Editing a nanobody against lumazine synthase

The surface this nanobody covers on 6,7-dimethyl-8-ribityllumazine synthase from Verrucomicrobiota is made of two helical stretches and an adjoining loop. However plausible they look, the structures and binding effects described here are all computed, and none has been measured.

The target sequence is: MSSQLPPRPESCTTPWRVAIVASLYNPIWVEGLVSHFESELRLICPQAKVQIHRVPGSFELPLAVELLAASREVDAVAAFGVLLNGETAHATLVAQAVTHALLESSLKHHLPVLHEVLLVQGEAQAAARCLEADLNRGTEAARAAVRMLRTVEGLRLPHPSQNA

The starting nanobody is: QVQLVESGGGLVQAGGSLRLSCAASGFTVDEYLMYWYRQAPGKEREWVAAIAKGSDYTEYADSVKGRFTISRDNAKNTVYLQMNSLKPEDTAVYYCYVIVDRSYWGQGTQVTVSA

Residues are numbered sequentially along each chain, without an antibody numbering scheme. Edits are always in the binder, and each round is compared with the parent, meaning the best design so far.

Round 1 combines E59Y and D101E and is predicted to weaken binding greatly. In the parent, CDR2 residue Glu59 lies against target Ile28 and Trp29, near the like-charged target Glu123, while Asp101 in CDR3 only grazes target Ser39 and Arg42. The variant cannot be placed reliably on the target. A tyrosine ring may crowd its site, but neither edit can be blamed alone.

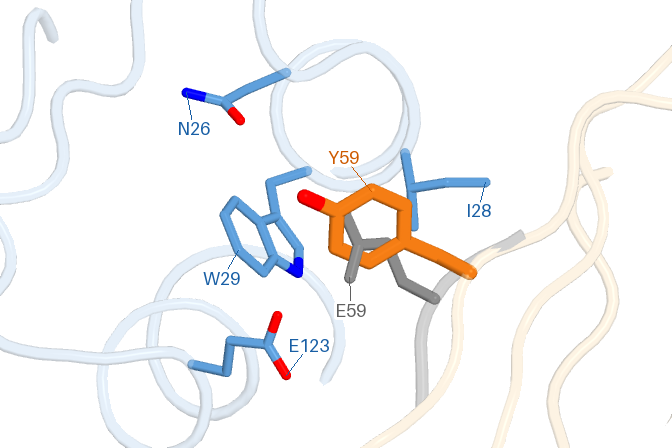
E59Y is shown with the old side chain in gray, the new one in orange, and target Asn26, Ile28, Trp29 and Glu123 in blue. Each close-up shows one of several predicted models, with close polar atoms joined by dashes; the description keeps to bonds found in a majority of the models.

Round 2 tries Y35F with Y97M, and predicted binding diminishes sharply. Tyr35 in CDR1 had rested on target Leu131, and Tyr97 in CDR3 had brushed target His36. The pair removes a hydroxyl from one and an aromatic ring from the other, but without a trustworthy model of the complex it is unclear which loss matters.

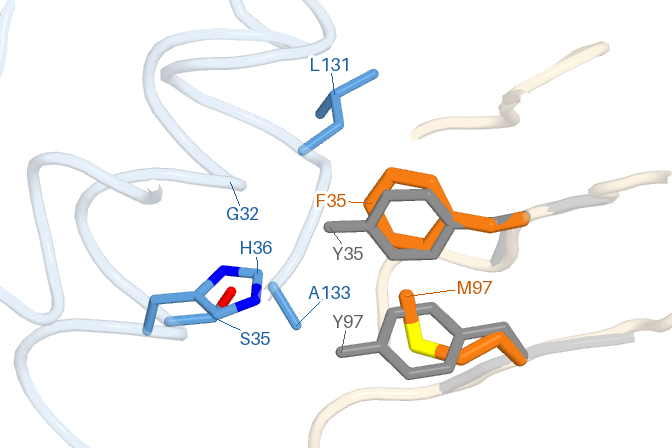
Y35F and Y97M are overlaid on the parent's pose, near target His36, Leu131 and Ala133.

In round 3, Y57L and I99M are predicted to weaken binding. The parent's Tyr57, in CDR2, covers target Pro27 and Ile28, and its Ile99, in CDR3, sits against target His36. Both replacements are hydrophobic but differently shaped, so poorer fit is a possibility, though the variant's placement is too uncertain to show it.

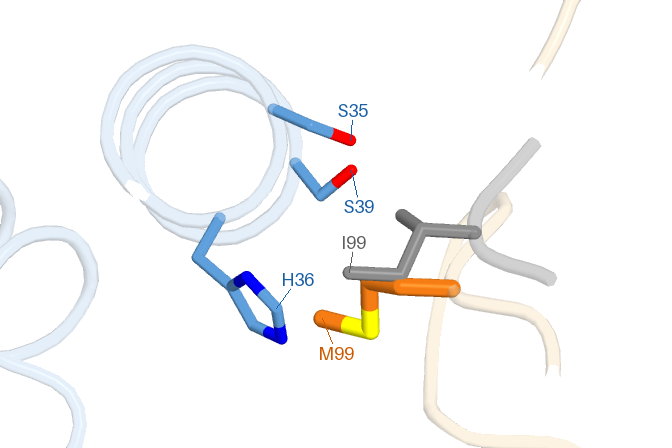
I99M is shown beside target Ser35, His36 and Ser39.

Round 4, A52Y plus R102T, is predicted to diminish binding severely. Ala52 in CDR2 had touched target Ile28, whereas Arg102 in CDR3 hardly reached target Ser39. No dependable pose emerges. Tyrosine might be too large for a space that held a methyl group, but its effect cannot be separated from that of losing the arginine.

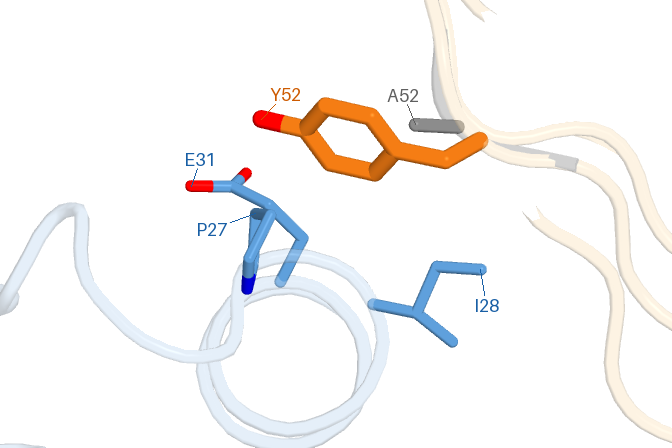
A52Y is shown with target Pro27, Ile28 and Glu31.

Round 5 makes the single edit D101S, which is predicted to strengthen binding. Where aspartate skimmed target Ser39 and Arg42, Ser101 hydrogen bonds to Ser39 through its own backbone. Over in CDR2, Lys53 gains a salt bridge to target Glu31. The smaller, neutral side chain probably helps indirectly, by letting the loop settle. D101S is carried forward.

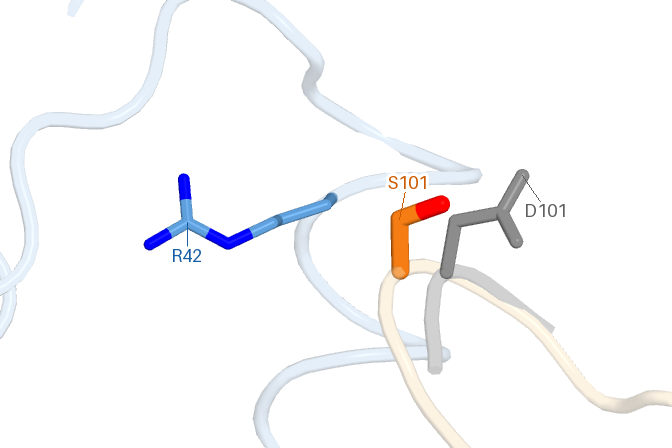
D101S is shown near target Arg42.

Round 6 pairs K53R with Y57F and is predicted to diminish binding. Arg53 keeps the salt bridge to target Glu31, and stays near the positive target Arg54, but loses lysine's packing against Glu31. Phe57 leans on target Pro27 where tyrosine had met Ile28, and binder Ala52 also leaves Ile28. Looser packing may be the cost of these conservative swaps.

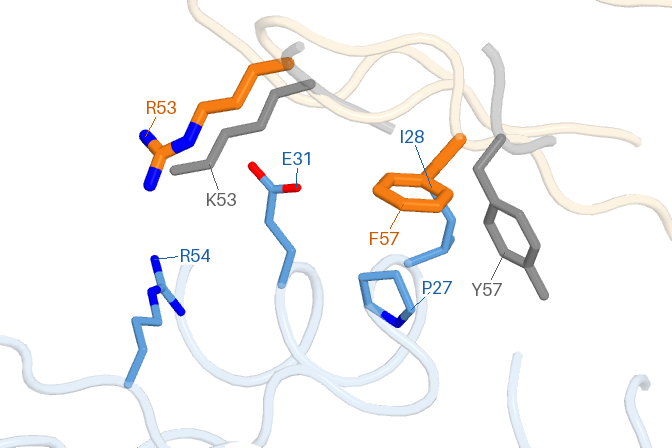
K53R and Y57F are shown with target Pro27, Ile28, Glu31 and Arg54.

With Y57L and E59L in round 7, binding is predicted to weaken drastically. Both original side chains lay on target Ile28, with Glu59 also reaching target Trp29. Leucines might seem natural partners for that nonpolar patch, yet the variant has no reliable pose. Hydrophobicity alone appears insufficient here.

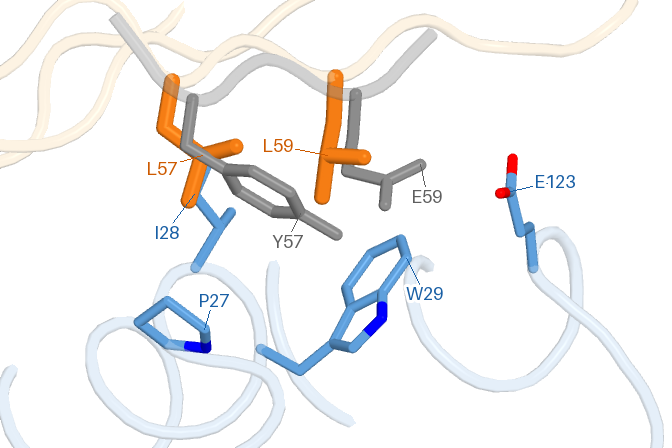
Y57L and E59L are shown with target Pro27, Ile28, Trp29 and Glu123.

Round 8 tests S103Q in CDR3, leaving predicted binding essentially unchanged. Serine had no lasting contact, and the longer glutamine just reaches target His36, Ser39 and Ala133. Binder Tyr97 gains a hydrogen bond to His36, but this brings no clear benefit, and the parent stays as it is.

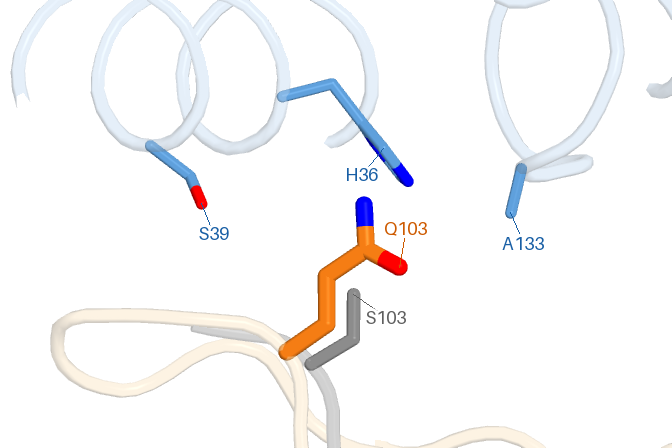
S103Q is shown beside target His36, Ser39 and Ala133.

Round 9 brings together A52V and I99Q, which are predicted to diminish binding greatly. Ala52 had contacted target Ile28, and Ile99 lay across target Ser35 and His36. A polar amide may be a poor substitute for isoleucine's packing surface, and valine's branch near the backbone may fit badly. The modelled complex is too uncertain to decide.

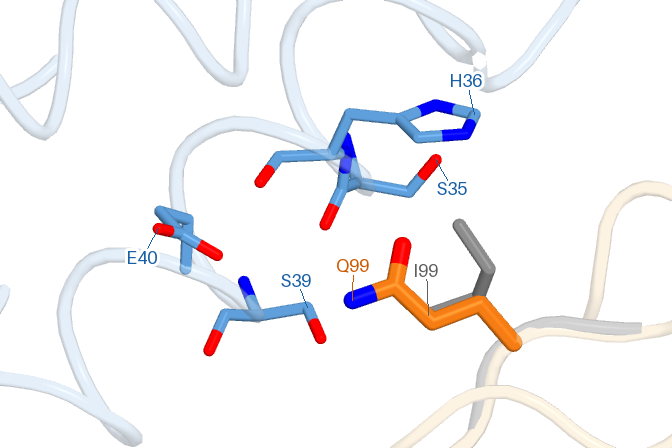
I99Q is overlaid on the parent's pose, with target Ser35, His36, Ser39 and Glu40.

Round 10 combines A52L and S103Q and is predicted to boost binding. Alanine reached only target Ile28, but Leu52 spans Pro27, Ile28 and Glu31. Gln103 again stays at the fringe, while binder Tyr97 hydrogen bonds to target His36 and meets target Ala133. Since S103Q alone made little difference to this same parent, leucine is the likely source of the gain, presumably by filling space against the helix. Both edits are kept.

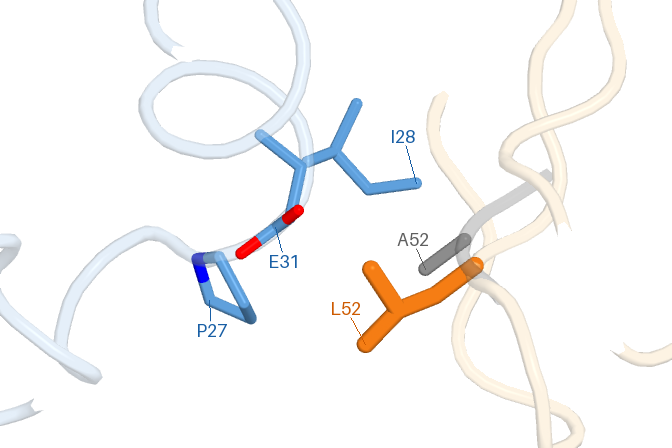
A52L is shown with target Pro27, Ile28 and Glu31.

In round 11, Y57E and E59S are predicted to strengthen binding. Glu57 preserves tyrosine's contact with target Pro27 and Ile28. Ser59 gives up close packing on target Ile28 and Trp29, but removes a negative charge beside target Glu123, and binder Asp62 is no longer near that glutamate either. Binder Tyr35 also takes over from Tyr37 in hydrogen bonding to the backbone of target Leu131. Reduced repulsion is a plausible explanation, though the credit belongs to the pair, and both join the parent.

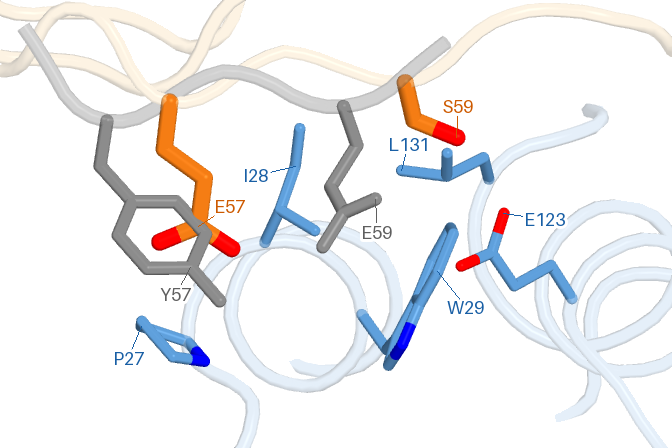
Y57E and E59S are shown with target Pro27, Ile28, Trp29, Glu123 and Leu131.

Round 12, A50V with I99A, is predicted to weaken binding substantially. Position 50 in CDR2 only brushes target Ile28 and Leu131 with either side chain. Ala99 still touches target His36 but loses Ser35, while binder Leu33 and Glu57 lose their packing on target Ile28 and Pro27, respectively. New hydrogen bonds from the CDR3 backbone to target Ser39 apparently cannot make up for the thinner packing.

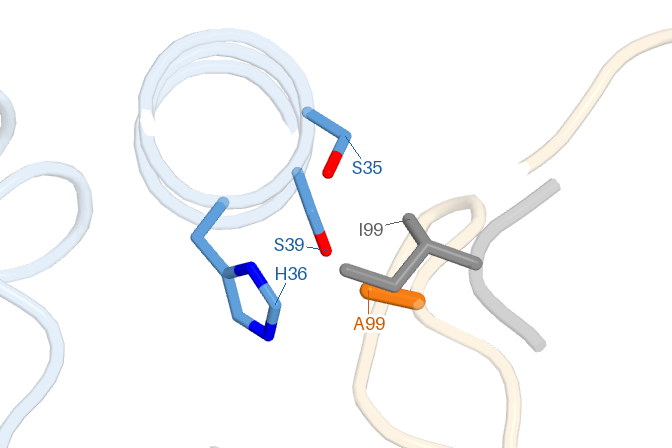
I99A is shown beside target Ser35, His36 and Ser39.

Y35F, tried alone in round 13, is predicted to diminish binding. The ring still rests on target Leu131, but without a hydroxyl it cannot hydrogen bond to that residue's backbone. Binder Tyr37 picks up the bond, while Leu33 and Trp47 of the binder lose some packing. This suggests that a donor at position 35 itself is valuable.

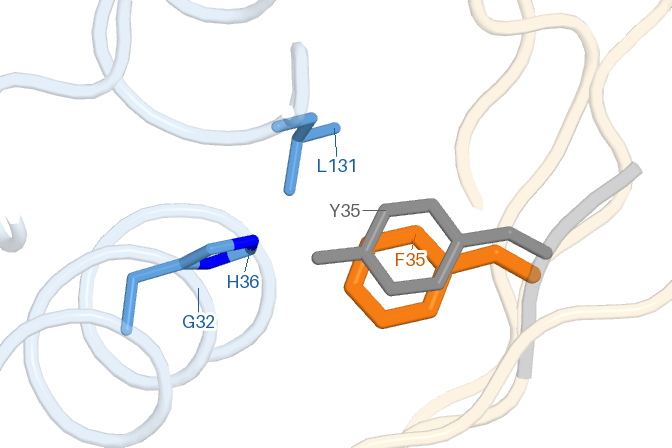
Y35F is shown with target Gly32, His36 and Leu131.

Round 14 tries Y35R, and predicted binding holds about level. Like tyrosine, arginine lies against target Leu131 and hydrogen bonds to its backbone, and it adds a bond to target His36. That fits the idea that this site needs reach and a donor more than a ring. With no clear gain, Tyr35 stays.

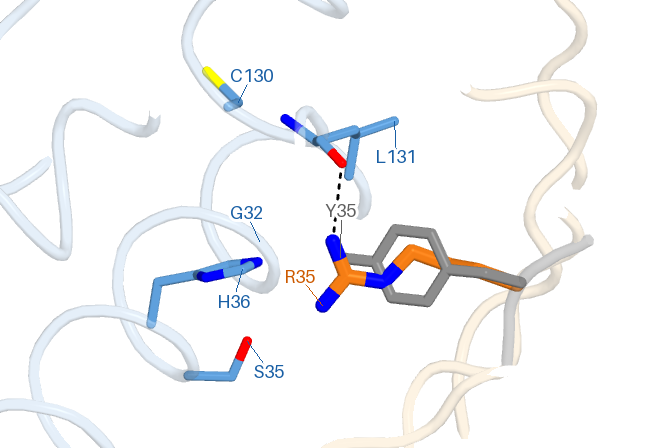
Y35R is shown with target Gly32, Ser35, His36, Cys130 and Leu131.

Round 15 makes L33G and E57V, a pair predicted to weaken binding sharply. Leu33 in CDR1 had covered target Ile28 and Glu31, and glycine makes no stable contact in its place. Val57 scarcely reaches target Pro27 and Ile28, where glutamate had packed, and binder Tyr35 loses its hydrogen bond. Both edits strip contact from the same helix, which probably explains the size of the loss.

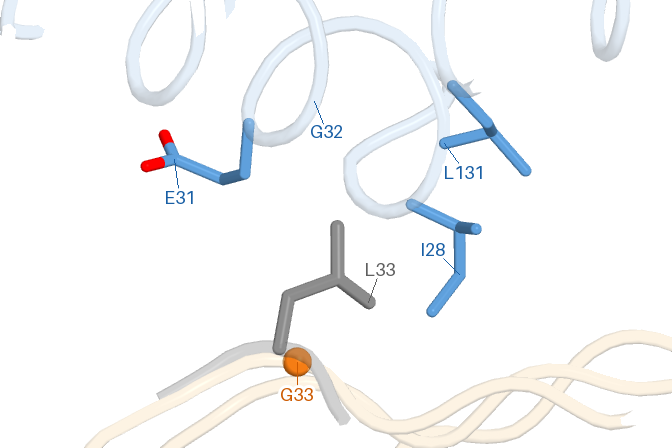
L33G is shown with target Ile28, Glu31, Gly32 and Leu131.

In round 16, E31D and S101R make no appreciable difference to predicted binding. The binder's own residue 31, in CDR1, has no persistent contact as either acid. Ser101 only skims target Ser39 in this parent, and Arg101 restores the backbone hydrogen bond there without evident benefit. Neither edit is kept.

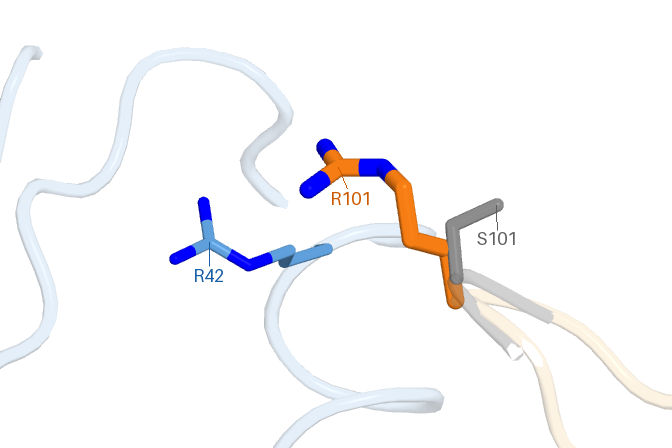
S101R is shown near target Arg42.

Round 17 pairs I51V with R102L, and binding is predicted to stay much the same. Residue 51 in CDR2 grazes target Ile28 either way. Leu102 trades arginine's faint touch on target Ser39 for packing against target Leu43, a contact perhaps too peripheral to matter. The parent is retained.

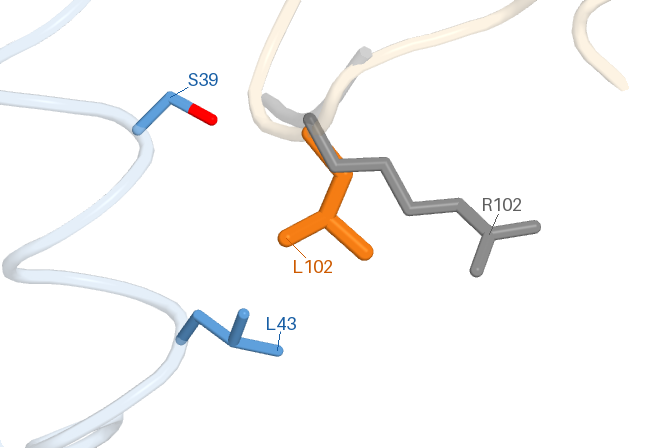
R102L is shown beside target Ser39 and Leu43.

Round 18 introduces Y97E, which is predicted to diminish binding greatly. Tyr97 had hydrogen bonded to target His36, whereas glutamate makes no lasting contact. Binder Tyr37 also loses its bond to the backbone of target Ala133, despite new packing elsewhere. The shorter, charged side chain probably cannot replace the reach and bulk of the ring.

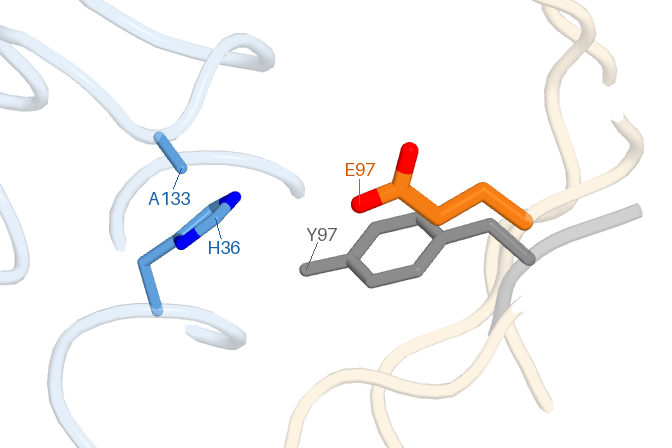
Y97E is shown with target His36 and Ala133.

The best design overall comes from round 11. It carries A52L, Y57E, E59S, D101S and S103Q, which together are predicted to strengthen binding greatly over the start.

Its sequence is: QVQLVESGGGLVQAGGSLRLSCAASGFTVDEYLMYWYRQAPGKEREWVAAILKGSDETSYADSVKGRFTISRDNAKNTVYLQMNSLKPEDTAVYYCYVIVSRQYWGQGTQVTVSA

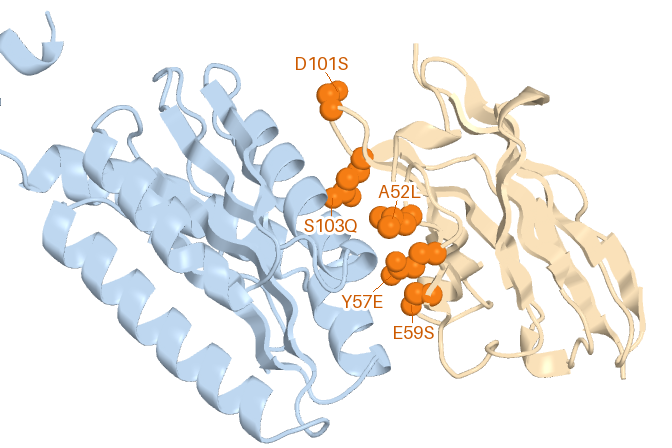
The final complex is shown with the target in pale blue, the binder in pale orange, and side chains that differ from the start as orange spheres.

For this target, the predictions favor well-fitted packing around its Pro27, Ile28 and Glu31. The binder supplies that with leucines at 33 and 52, supported by Glu57 and a salt bridge from Lys53. Farther along the helix, binder Ile99 provides a nonpolar surface for target Ser35 and His36, and Tyr97 reaches that histidine with a hydrogen bond. At target Leu131, binder position 35 does best with a long hydrogen bond donor, either tyrosine or arginine. The unedited framework contributes too, with Trp47 against target Ala127, Leu131 and Glu132, Tyr37 bonded to the backbone of target Ala133, and Lys65 paired with target Glu123.

Small, neutral serine is favored over aspartate at binder position 101 and, in company with Glu57, at position 59 near the acidic target Glu123. Binder positions 31, 51, 102 and 103 each tolerate at least some change. The predictions argue against removing the donor at 35 or putting an acid at 97. Less firmly, because those edits came in pairs, they also discourage stripping away Leu33, replacing Ile99, or placing a large hydrophobic side chain at 59.